Designing a minibinder against a bacterial phosphatidylethanolamine-binding protein

Target sequence: MSQFNFQAEAFANGEMIPVQLTCDGKNVSPRLKWQGVPAGAKSLALIMEDPDSPMGVFVHWSLYNIEPTLTALPEALEKLTHLPGIGTQGLNDFDAVGYDGPCPSCGSSHHYTFDLYALDLPPQLPAALPGADLKKAIQGHIIASAHYTGEYARCGEA

Starting binder, 63 residues: RSERRIRRARRRFRKRMKRFLRDMRERRRRAGGNAGISREDQEKFYEMMEEQKEELEEILEEQ

The predicted pose of the binder on its target:
């Protein structure tokens, strides 16, 4: 029961996000895994964000109502509000359900944060929550968190 | 004075963005519903945000 840890399989923490997870490729969600979910967690929530977006923090993906016994996500989740055996997806800041990957403006590099939260909330939040509403709903209910980052830049060196 | 210009600029942007998001959802529906946001639509979305940021900065600089 030591540490709540979170990894993406396709890229190391702080490294470049591979093209298949971005608008320049298949635009599919990453395979993820985690360990050390604390006792007392009733659900998990995952939020992927771009803090470098021109108008402030931009939510690319959210997945919540995750059972605390789940320890991994497969690549390329369906873009549906309910994923049996996995959880519930919210609206990203494109106003679409599920994952839409990095697509920063040409010539700029953005950081993308993935935060996994262990919550004392049961897995009963409504589907299709916008990112701001999800963050508000989990505020005060986070008992542990795990953080992971990636980078992506477009129109760099060929 | 600058607060009024900023509020007006934000209101115009919200209307433009609402229209863009509606049109984008319709394009997504025609493409099959499970498709991700197209590269073109994501690029246009970021362009719109950059334009809004520049407009707001220009208003603040004129103070």

The site on this phosphatidylethanolamine-binding protein is built from strands and loops. It offers nonpolar surface at the target's C23, P54, M55, F58, F94, A96, C103 and P104, along with polar groups at D24, D50, H60, D95, D100, S105 and R154. The binder meets it with two helices and the loop between them, helix 2 supplying most of the contact.

All the structures and binding effects here come from computation, and none from measurement. Each round tests a replacement in the binder against the running best, which at first is the starting design.

Round 1. Is there any binding benefit from Q42M?

Result: Yes, a large predicted benefit. The binder's Q42, in helix 2, lies against the target's F94 and C103. Methionine keeps those contacts and also reaches C23 and D100. These surroundings are largely nonpolar, so a flexible, greasy side chain probably suits them better than an amide, which must give up water to be buried. Q42M joins the running best.

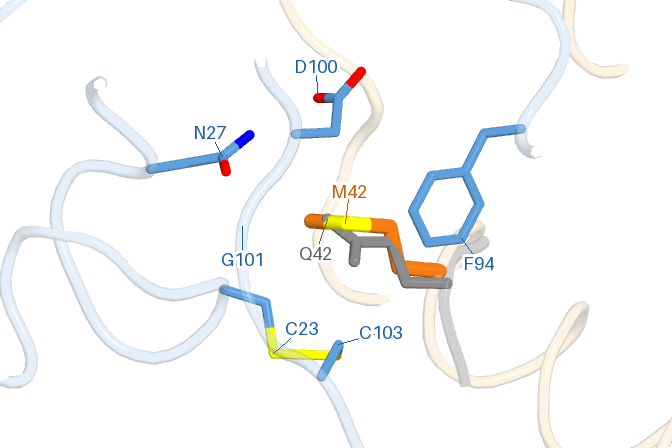
Q42M near the target's C23, F94, D100 and C103, with the old side chain gray, the new one orange and target residues blue. Dashes in these pictures mark polar contacts in a single prediction; some don't hold up in repeat predictions, and the text doesn't count them.

Round 2. Would Y46L help or hurt the interaction with the target?

Result: Hurt, and badly, by prediction. Y46, in helix 2, hydrogen bonds to the target's D50 and H60 and rests against P54, F94, C103 and P104. Leucine, shorter and without a hydroxyl, retains only C103. The binder shifts, picking up contacts elsewhere but losing the hold of its I37 on the target's A96 and D100. Tyrosine's reach and polar tip both seem to matter, and Y46 stays.

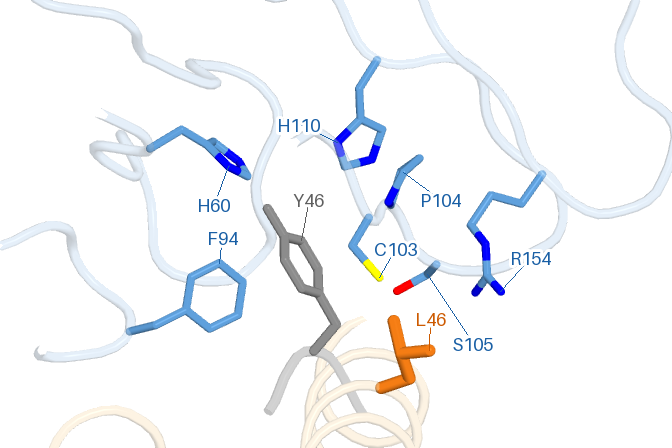
Y46L with the target's H60, F94, C103 and P104.

Round 3. Does R39Q favour or disfavour binding to the target?

Result: It strongly disfavours predicted binding. R39, in helix 2, lies against the target's C23 and forms a salt bridge with D24, despite the like charge of the target's R154 nearby. With neutral glutamine, the binder cannot be placed reliably, so there are no new contacts to read. Losing the charge pair is a plausible cause. Arginine is kept.

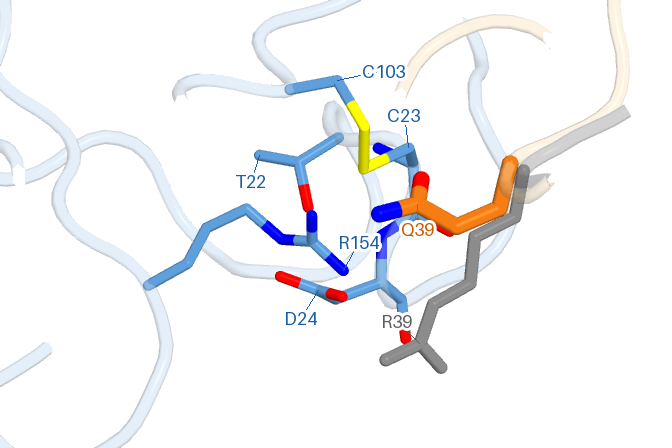
R39Q laid onto the earlier pose, near the target's C23, D24 and R154.

Round 4. Does N34L confer improved recognition of the target?

Result: No; modelled recognition is about the same. N34, in the binder's loop, only grazes the target's K79 and L80, and leucine makes no consistent contact at all. A hydrophobic side chain presumably earns little without a surface to cover. The running best is unchanged.

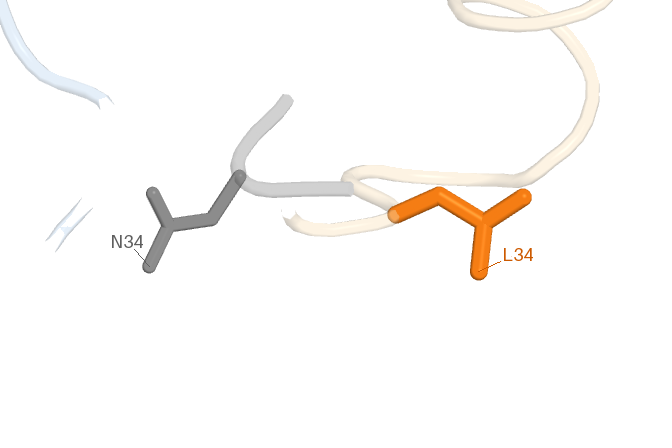
N34L with the old binder laid onto the new pose and no target residue close enough to draw.

Round 5. Is it true that K53Q would leave binding to the target unaffected?

Result: No, binding is predicted to drop. At this position in helix 2, lysine and glutamine both lie against the target's P54, so the contacts do not explain the loss. Lysine's longer hydrocarbon stem or its charge might contribute, but that is conjecture. K53 stays.

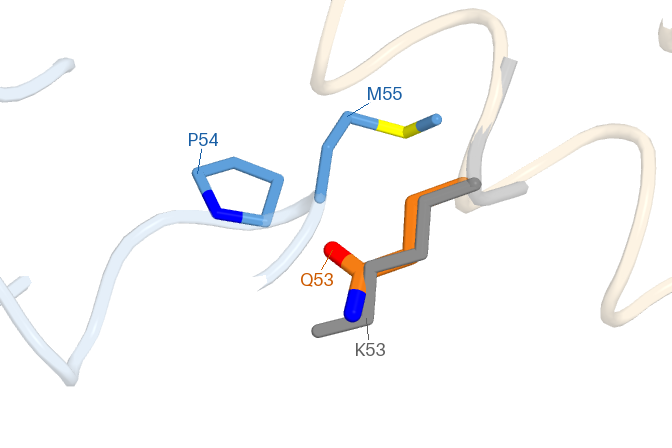
K53Q beside the target's P54 and M55.

Round 6. If L21N were the only difference from the running best, would binding remain the same?

Result: No, it is expected to decrease sharply. L21, in helix 1, touches the target's F94 in the starting design and the adjacent D95 in the running best. With asparagine, no trustworthy arrangement of the complex emerges. Asparagine is polar and a poorer helix former than leucine, so it may weaken both the contact and the helix that presents it. Leucine is retained.

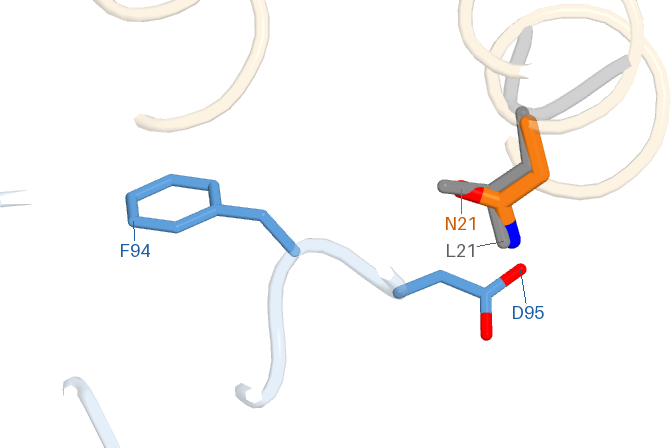
L21N laid onto the earlier pose, beside the target's F94 and D95.

Round 7. Does Y46H bring any binding benefit?

Result: None. It is a large predicted liability. Histidine gives up tyrosine's hydrogen bonds to the target's D50 and H60. It bonds instead to R154 and the backbone of C103, and lies against P104 and S105. As with leucine, the binder shifts and its I37 parts from the target's A96 and D100. A polar ring alone appears insufficient, perhaps because it cannot span the distance that tyrosine does. Y46 stays.

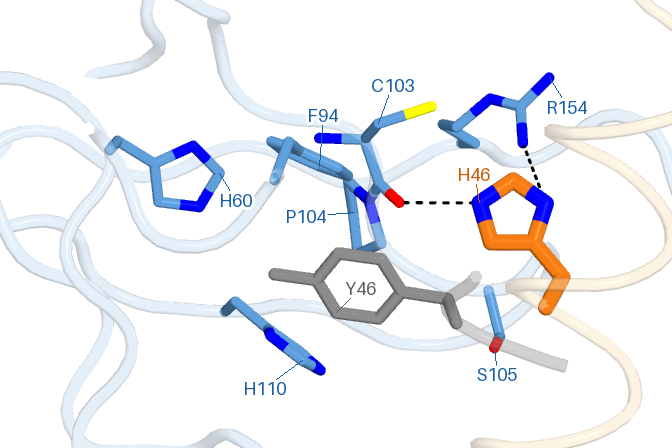
Y46H among the target's H60, C103, P104, S105 and R154.

Round 8. Would E43M help or hurt the interaction?

Result: Neither, really, in the prediction. E43, in helix 2, lies along the target's R154 and forms a salt bridge with it. Methionine keeps the packing without the charge pair. Water may already compete with this bridge, or nonpolar contact may make up for its loss. With no clear gain, E43 remains.

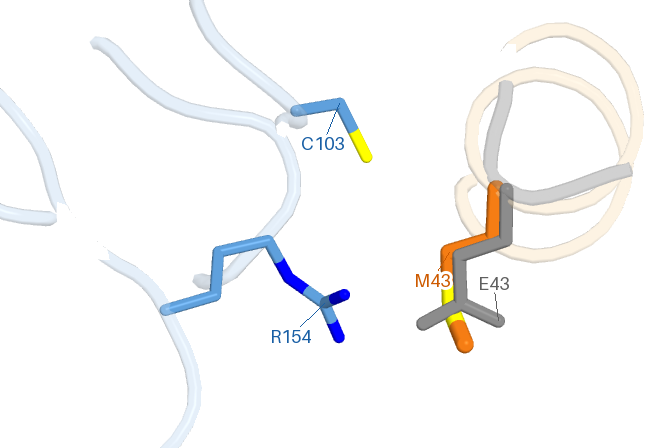
E43M near the target's C103 and R154.

Round 9. Is binding favoured or disfavoured by R39I?

Result: It is heavily disfavoured in the model. Isoleucine could in principle cover the target's C23, as arginine's stem does, but it has no charge to offer D24. The binder again finds no dependable placement, which suggests that nonpolar bulk cannot stand in for this salt bridge. R39 is kept.

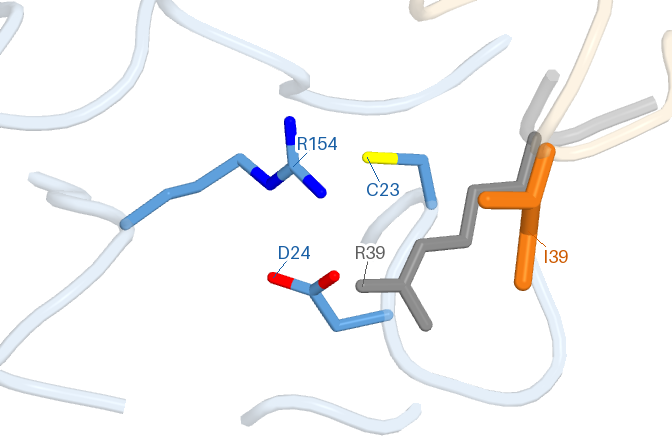
R39I with the target's C23, D24 and R154.

Round 10. Does F45L improve recognition of the target?

Result: No, predicted recognition worsens. F45, in helix 2, sits against the target's aromatic F58 and F94. Leucine still touches both, but the backbone hydrogen bond from the binder's I37 to the target's D100 disappears. A broad ring probably fills this space better and helps keep the loop seated. F45 stays.

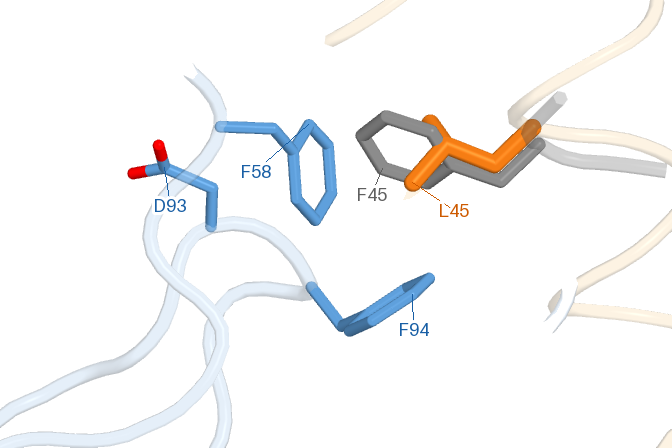
F45L beside the target's F58, D93 and F94.

Round 11. Is it true that M49F would leave binding unaffected?

Result: No, computed binding falls steeply. M49, in helix 2, fits against the target's P54, M55 and F58, whereas phenylalanine reaches only M55. Neighbours suffer too: the binder's Y46 loses its hydrogen bond to D50 and its contact with P54, and the binder's E50 loses its hydrogen bond to S105. A rigid ring seems unable to follow a contour that flexible methionine can. M49 is retained.

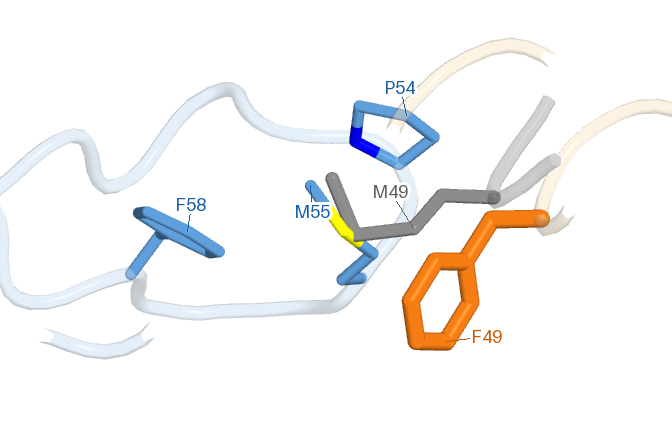
M49F with the target's P54, M55 and F58.

Round 12. With R39E as the only difference from the running best, would binding remain the same?

Result: No, a large decrease is predicted. Glutamate reverses the charge that pairs with the target's D24, and the model cannot settle on a position for the binder. Attraction to the target's R154 might have compensated, but apparently does not. Repulsion from D24 may add to the harm, although the neutral replacements fare very poorly too. Arginine stays.

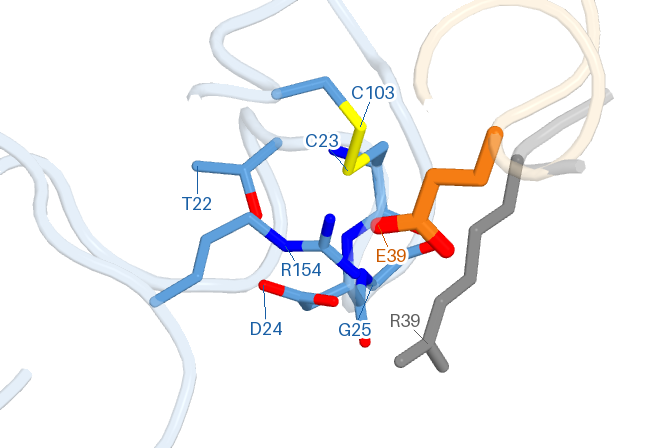
R39E laid onto the earlier pose, near the target's C23, D24 and R154.

Round 13. Is any binding benefit to be had from R39D?

Result: None. It is a severe liability in the prediction. Aspartate puts a negative charge on a still shorter side chain, and the complex is again too uncertain to interpret. The likely reason is the same: the target's D24 is left without its positive partner. R39 remains.

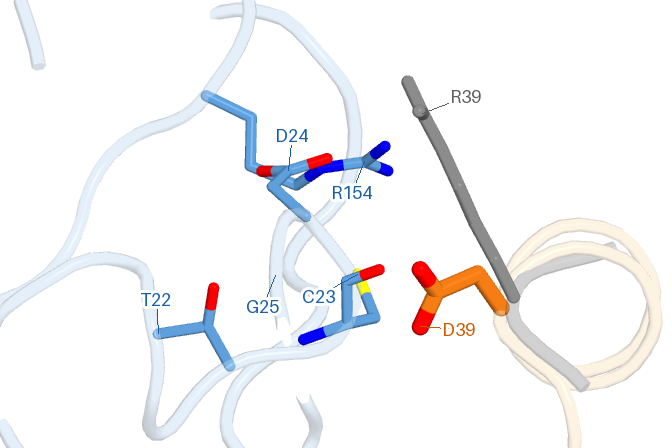
R39D laid onto the earlier pose, near the target's C23, D24 and R154.

Round 14. Would N34Q help or hurt the interaction with the target?

Result: Neither, as far as the computation shows. Glutamine extends the amide by a carbon and comes to rest on the target's L80, which asparagine only brushes. That extra touch at the rim seems to be worth little. Taken with N34L, it suggests a tolerant position, and N34 is left in place.

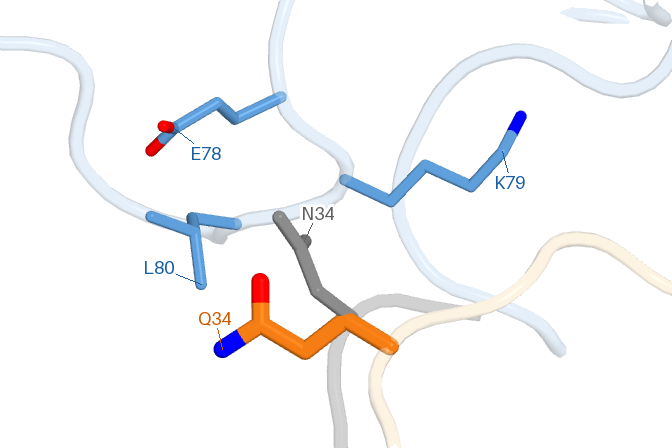
N34Q near the target's E78, K79 and L80.

Round 15. Does I37V favour or disfavour binding?

Result: It favours predicted binding. I37, in the loop, lies against the target's F94, A96 and D100, and its backbone hydrogen bonds to D100. Valine, a carbon smaller, gives up A96 and keeps the rest. A lost contact does not itself explain a gain, though the smaller branched side chain may let the loop settle more easily. I37V joins Q42M in the running best.

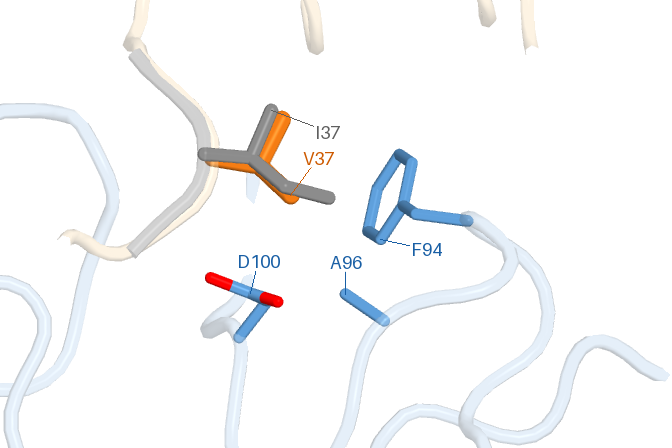
I37V beside the target's F94, A96 and D100.

Round 16. Does R39K confer improved recognition of the target?

Result: No; predicted recognition is essentially unaffected. Lysine reproduces arginine's contact with the target's C23 and its salt bridge to D24, with R154 still close. The binder's E50 also comes to lie against the target's S105. Set beside the other replacements at 39, this points to a long, positively charged side chain as the requirement. The running best keeps arginine.

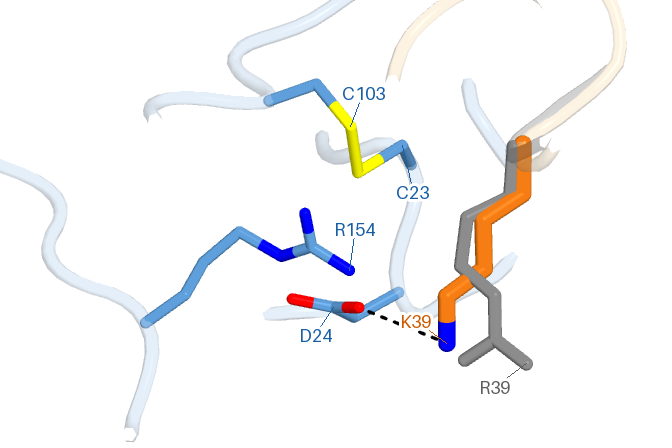
R39K with the target's C23, D24, C103 and R154.

Round 17. Is it true that A35V would leave binding to the target unaffected?

Result: Yes, it is expected to be essentially unaffected. A35, in the loop, scarcely reaches the target's K79, and the bulkier valine does no more. This part of the loop probably lies too far out for a small gain in size to matter. A35 stays.

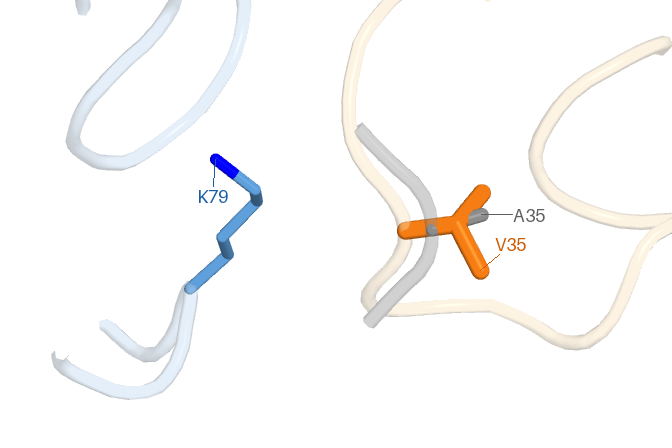
A35V near the target's K79.

Round 18. If Q52H were the only change to the running best, would binding remain the same?

Result: Yes, it is predicted to stay about the same. Glutamine and histidine at this helix 2 position both rest on the target's M55. The binder's Y46 loses its hydrogen bond to the target's H60 at no evident cost, which suggests that tyrosine's value does not hang on that bond alone. Q52 is kept.

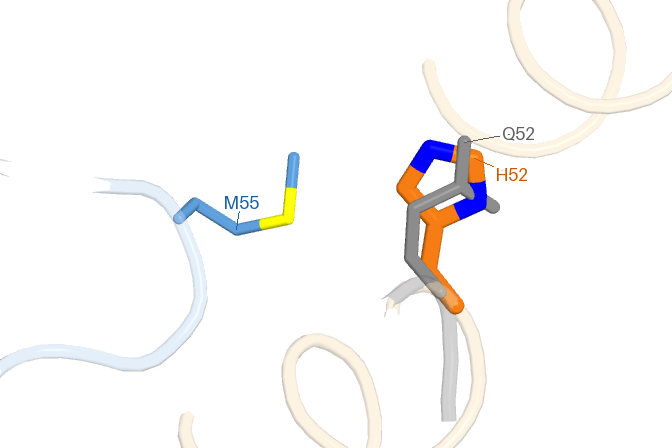
Q52H beside the target's M55.

The best design overall carries I37V/Q42M. Its interface is modelled with confidence, and it is predicted to bind far better than the start.

Final binder: RSERRIRRARRRFRKRMKRFLRDMRERRRRAGGNAGVSREDMEKFYEMMEEQKEELEEILEEQ

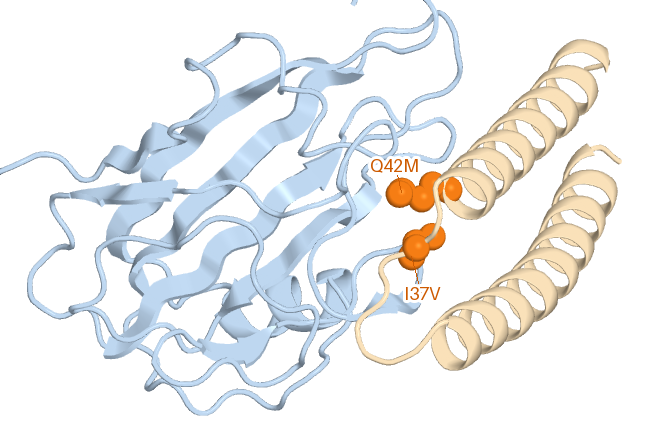
The final complex, with the target pale blue, the binder pale orange and the side chains changed from the start as orange spheres.

What, then, does this target want from a binder? The predictions favour a closely fitted core on helix 2: methionine at 42 against the target's C23, F94 and C103, phenylalanine at 45 against F58 and F94, and flexible methionine at 49 against P54, M55 and F58. At 46 they favour tyrosine, whose ring packs in the site while its hydroxyl can reach the target's D50 and H60.

Around that core, they favour arginine or lysine at binder position 39 to pair with the target's D24, leucine at 21 and lysine at 53. At 37, valine is preferred to isoleucine, with the backbone still bonded to the target's D100. Binder positions 34, 35, 43 and 52 tolerate the replacements tried but gain nothing clear from them.

The changes to avoid, on these predictions, are a neutral or acidic residue at 39, a shorter side chain at 46, a rigid ring at 49 and a small polar residue at 21. Leucine at 45 and glutamine at 53 carry smaller but plain predicted costs.